User: How does this minibinder sit on its target, a DUF4426 domain-containing protein from Alteromonadaceae?

Target: MNKEANTKMKIKFICLSAWVIFAAISAQASAEIKKDLGDWEVHYIALTTTFLSPEIARANNIVRSGRNALVNISVLNKRTKEAQEVNITGTARNLLGTSKTLAFTQVKEGKAIYYLASVGFSDKEILRFDIDINQGRSNQNLQFQQTMYVED

Starting binder: MSEYLKRAKELARKILFKPGSGAILEILHQGGILDLFNKGPEGVSEEKIEDLEKAKETIENSKELSDEDKKTLKEIVDNLIEYVKEELSQ

Model: All structures and outcomes here are model predictions, not experimental results. The binder's K9, A12, R13 and F37 gather around target F51, while its F17 rests against target L52 and Y114. Binder H29 meets target I33, and binder L34 covers target I45 and L47. Salt bridges join binder K9, E26 and E42 to target E151, K34 and K124, respectively. Each variant is compared with the parent sequence, meaning the best design so far.

User: Is it true that changing the binder's E to K at position 26 and L to R at position 34 would leave binding unaffected?

Model: No, predicted binding drops sharply. The variant has no reliable placement, so its contacts are unknown. Plausibly, lysine in helix 2 repels target K34, formerly a salt-bridge partner, while arginine in helix 3 brings charge to the greasy target I45 and L47.

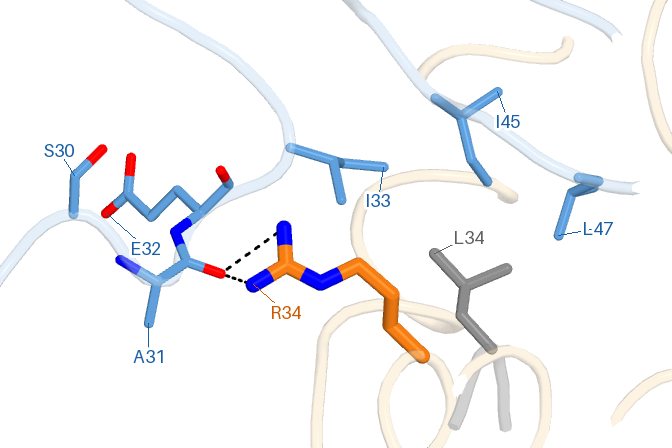
L to R at position 34 near target I33, I45 and L47, with the old side chain gray, the new one orange and target residues blue. In every panel, a dashed line is a polar contact in that particular model; only those that persist from model to model count as bonds in the text.

User: Is H to F at position 29, with F to M at position 37, a neutral change?

Model: No, it is predicted to be very detrimental. In helix 2, phenylalanine reaches beyond target I33 to H43 and I45, and in helix 3 methionine still meets target F51. The binder shifts, however, and losing the aromatic pairing with F51 may outweigh the added contacts.

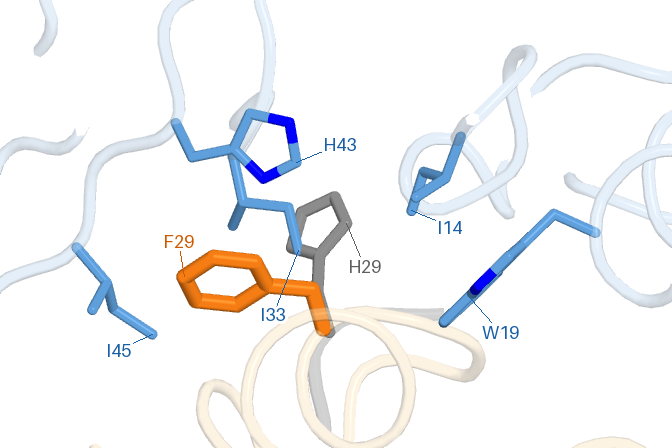
H to F at position 29 near target I33, H43 and I45, with the old binder laid onto the new pose.

User: If R to K at position 13 and L to M at position 25 were the only differences, would binding remain the same?

Model: No, it is expected to decrease. Lysine in helix 1 stays against target F51 but lacks arginine's hydrogen bond to the target T50 backbone. Methionine in helix 2 gives up leucine's faint contact with target I33 and I45, and the binder moves.

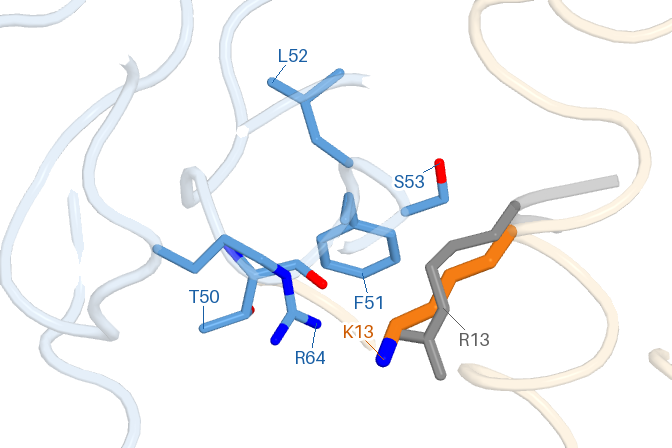
R to K at position 13 near target T50, F51 and R64.

User: True or false: P to R at position 19 and L to V at position 25 would boost affinity.

Model: False; predicted affinity goes down. The loop arginine merely trades a glancing contact with target A112 for one with E109. Valine, perhaps too short, has no lasting contact with the target.

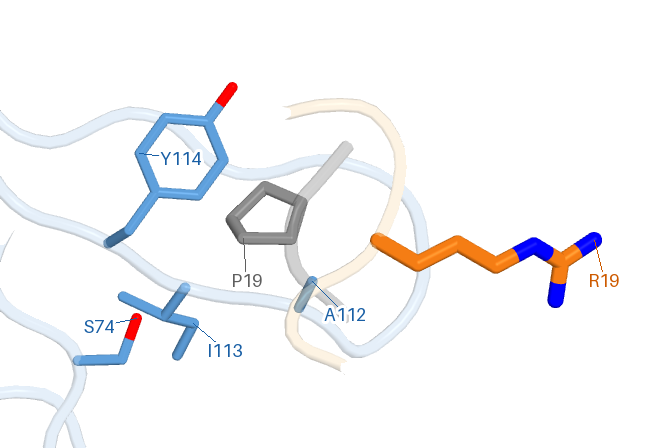
P to R at position 19 near target A112 and Y114.

User: Does F to Y at position 17, with N to Q at position 38, weaken binding?

Model: Yes, in the prediction it does. The loop tyrosine keeps target L52 and adds F51, L70 and N72, but leaves Y114. Glutamine in helix 3 settles against target L47, which asparagine only brushed. The tyrosine hydroxyl may suit this largely nonpolar patch poorly, though neither replacement is isolated.

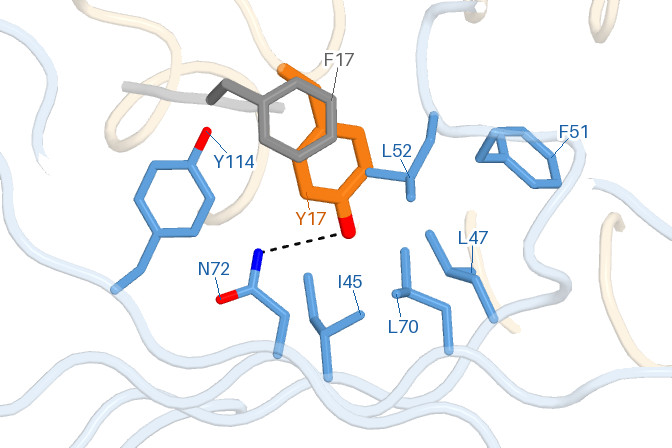
F to Y at position 17 near target L52, L70, N72 and Y114.

User: Is it true that S to G at position 21 and G to P at position 22 would leave binding unaffected?

Model: No, predicted binding rises greatly, and this variant becomes the parent sequence. Serine had no stable contact, whereas the backbones of binder G21 and K18 now hydrogen-bond to target Y114. Proline lies against target H43 and Y114, where glycine only grazed H43. A flexible glycine followed by a rigid proline probably shapes the turn into helix 2 to fit this surface.

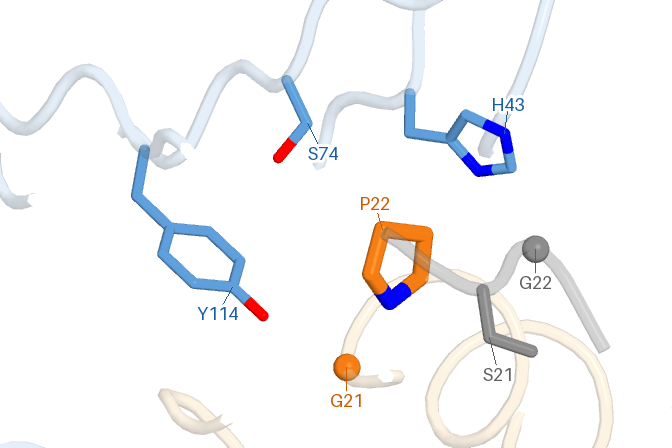
S to G at position 21 and G to P at position 22 near target H43, S74 and Y114.

User: Is R to Q at position 13, with L to K at position 16, a neutral change?

Model: No, the predicted loss is large. Glutamine gives up the hydrogen bond to target T50, and both positions let go of target F51. Binder F17 also loses target L52 and L70, suggesting that the neighboring loop loosens.

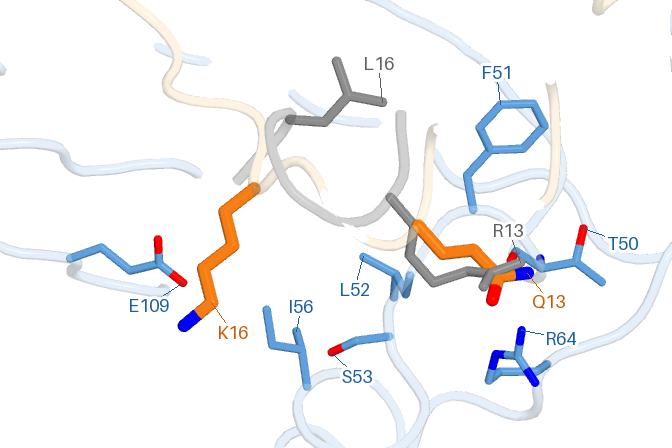
R to Q at position 13 and L to K at position 16 near target T50, F51 and S53.

User: With R to E at position 13 and P to N at position 19, would binding remain the same?

Model: No, modelled binding decreases steeply. Glutamate turns an apparent repulsion with target R64 into a salt bridge, but abandons target T50 and F51. Asparagine exchanges proline's contact with target E109 for a hydrogen bond to the target K111 backbone. The new polar interactions apparently cannot repay the losses.

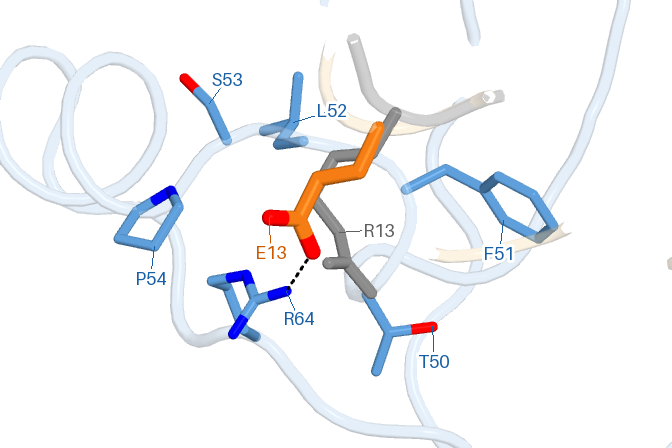
R to E at position 13 near target T50, F51, S53 and R64.

User: True or false: R to H at position 13 and K to V at position 18 would boost affinity.

Model: False; computed affinity falls a long way. Histidine preserves the interactions with target T50 and F51, and valine keeps the backbone bond to target Y114. Elsewhere, binder P19 loses target E109 and binder N38 loses its bond to the target T147 backbone. Contacts at the replaced positions do not explain the drop.

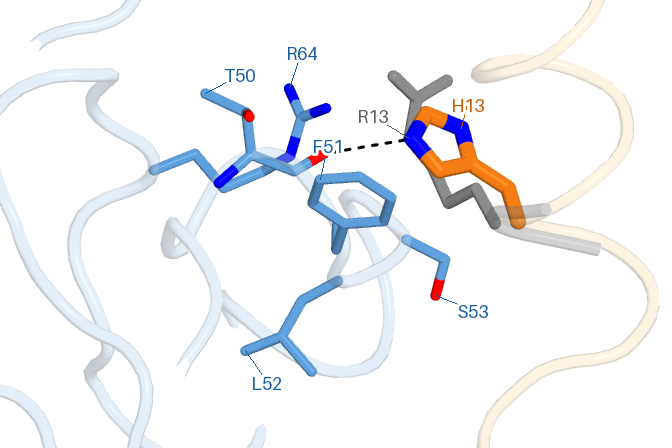
R to H at position 13 near target T50, F51 and R64.

User: Does N to W at position 38, with E to W at position 42, weaken binding?

Model: Yes, predicted binding is much weaker. W38 spreads over target L47, T48, M148 and Y149 but forfeits the hydrogen bond to T147. In the loop, W42 loses the salt bridge with target K124 and contact with Y149. Bulk seems a poor substitute for these polar links.

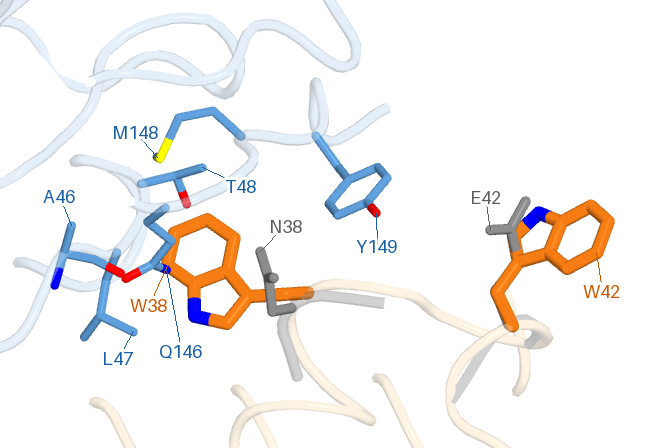
N to W at position 38 and E to W at position 42 near target L47, M148 and Y149, with the old binder laid onto the new pose.

User: Is it true that F to R at position 37 and K to I at position 39 would leave binding unaffected?

Model: No, binding is expected to drop heavily, and the binder's position becomes uncertain. The original residues lie against target F51 and Y149, respectively. Putting a charge beside F51 is a plausible cause, although isoleucine may contribute.

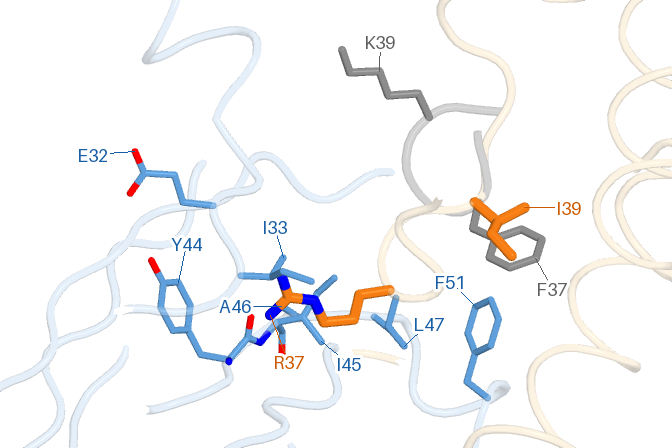
F to R at position 37 and K to I at position 39 near target I45, L47 and F51, with the variant laid onto the earlier design's pose.

User: Is K to Y at position 9, with E to L at position 42, a neutral change?

Model: No, it is highly detrimental in the prediction, with no trustworthy bound arrangement. Neither new side chain is charged, so the salt bridges to target E151 and K124 cannot form, which may remove important anchors.

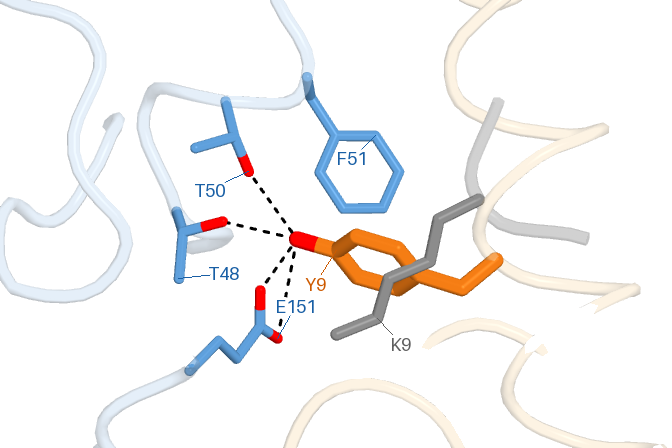
K to Y at position 9 near target F51 and E151.

User: If L to F at position 34 and N to T at position 38 were the only differences, would binding remain the same?

Model: No, predicted binding decreases. Phenylalanine keeps target I45 and adds L47, but threonine only skims the surface and loses the bond to the target T147 backbone. It may be too short for that role.

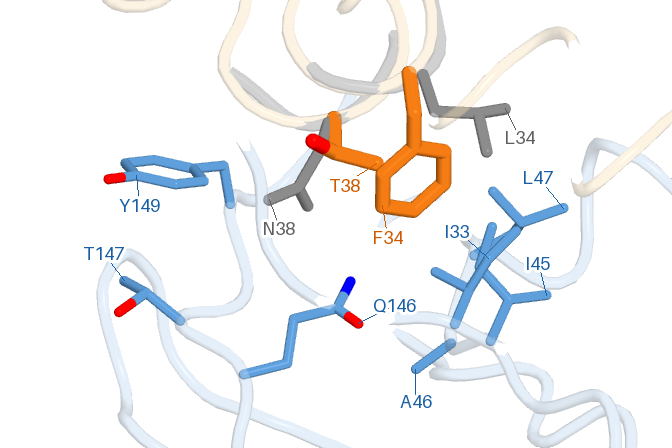
L to F at position 34 and N to T at position 38 near target I45, L47 and T147.

User: True or false: P to A at position 19 and N to Q at position 38 would boost affinity.

Model: True, predicted affinity goes up, and both replacements enter the parent sequence. Alanine only brushes target E109, where proline sat firmly. The longer glutamine trades the bond to target T147 for hydrogen bonds to Q146 and the A46 backbone, and rests on L47. Binder P22 moves from target Y114 toward S74. Glutamine also appeared in the weaker Y17 variant, so its value may depend on its companions.

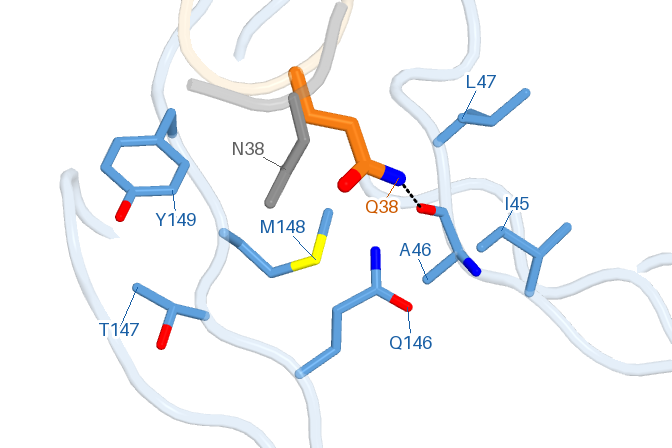
N to Q at position 38 near target A46, L47, Q146 and T147.

User: Does P to G at position 22, with E to D at position 42, weaken binding?

Model: Yes, substantially, according to the prediction. Proline's fit against target H43, S74 and L76 dwindles to a light touch on H43, and binder G21 loses its bond to target Y114. Aspartate keeps the charge but seems too short to bridge to target K124.

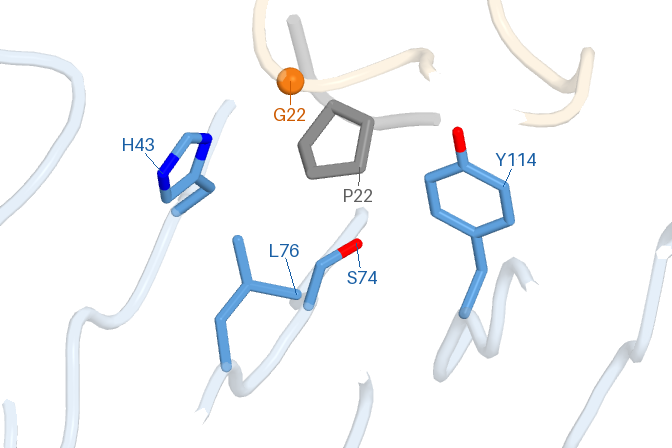
P to G at position 22 near target H43, S74, L76 and Y114.

User: Is it true that L to A at position 25 and K to N at position 39 would leave binding unaffected?

Model: No, modelled binding drops sharply. Asparagine still meets target Y149, but alanine loses target I45, and binder P22 slips off target H43 and S74. A large nonpolar residue at 25 may help seat helix 2.

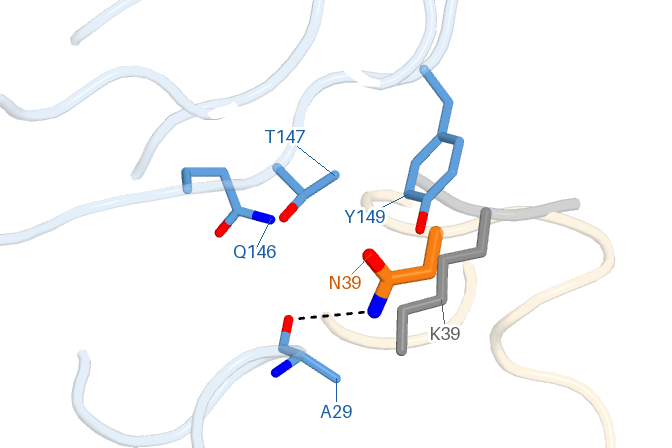
K to N at position 39 near target Q146, T147 and Y149.

User: Is K to F at position 18, with E to W at position 42, a neutral change?

Model: No, it is predicted to be very harmful. Phenylalanine retains the backbone bond to target Y114 but loses lysine's contact with target I56, and binder G21's bond to Y114 disappears. Tryptophan again removes the salt bridge with target K124, a likely contributor.

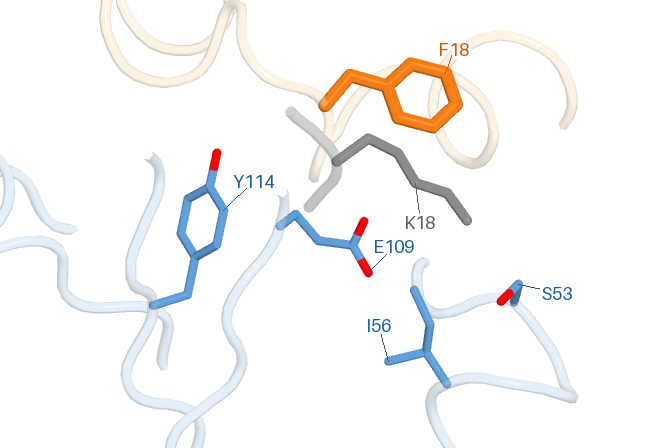
K to F at position 18 near target I56, E109 and Y114.

User: With L to I at position 25 and L to M at position 28, would binding remain the same?

Model: No, it is predicted to increase, and this variant becomes the parent sequence. Isoleucine lies against target I45 as leucine did, and position 28 has no persistent target contact either way. The contacts leave the gain unexplained; subtler packing in helix 2 is one possibility.

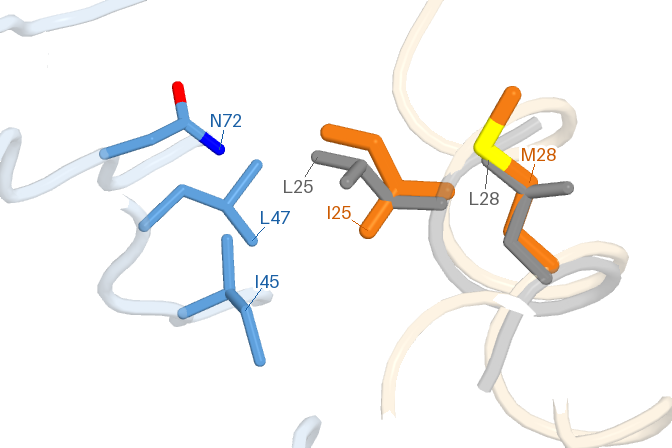
L to I at position 25 and L to M at position 28 near target I45, L47 and N72.

User: Which design is best overall?

Model: That latest variant, which has a confidently modelled interface and is predicted to bind far better than the start. It carries A19, G21, P22, I25, M28 and Q38.

Final binder: MSEYLKRAKELARKILFKAGGPAIIEIMHQGGILDLFQKGPEGVSEEKIEDLEKAKETIENSKELSDEDKKTLKEIVDNLIEYVKEELSQ

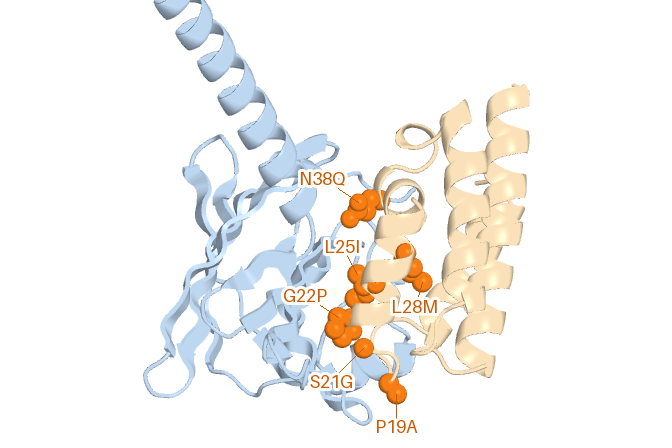
The final complex, with the target pale blue, the binder pale orange and side chains that differ from the start as orange spheres.

User: What does this target want from a binder?

Model: Because the replacements come in pairs, individual preferences are inferences. The predictions favor surrounding target F51 with binder A12, L16, F37 and the long side chains of K9 and R13, with arginine also bonding to the target T50 backbone. They favor phenylalanine at 17 against target L52, L70 and Y114, followed by a loop whose K18 and G21 backbones bond to Y114 and a proline at 22 against target H43, S74 and L76.

Target I45 appears to suit sizeable aliphatic residues, isoleucine at 25 and leucine at 34, while position 38 suits an amide that reaches the target backbone. At the edges, the predictions favor binder K9, E26 and E42 opposite target E151, K34 and K124.

They disfavor putting charge at binder positions 16, 34 or 37, shrinking 22 or 25, shortening or neutralizing E42, and replacing R13, even to relieve its closeness to target R64. Larger aromatics that add contacts are no assurance of better predicted binding.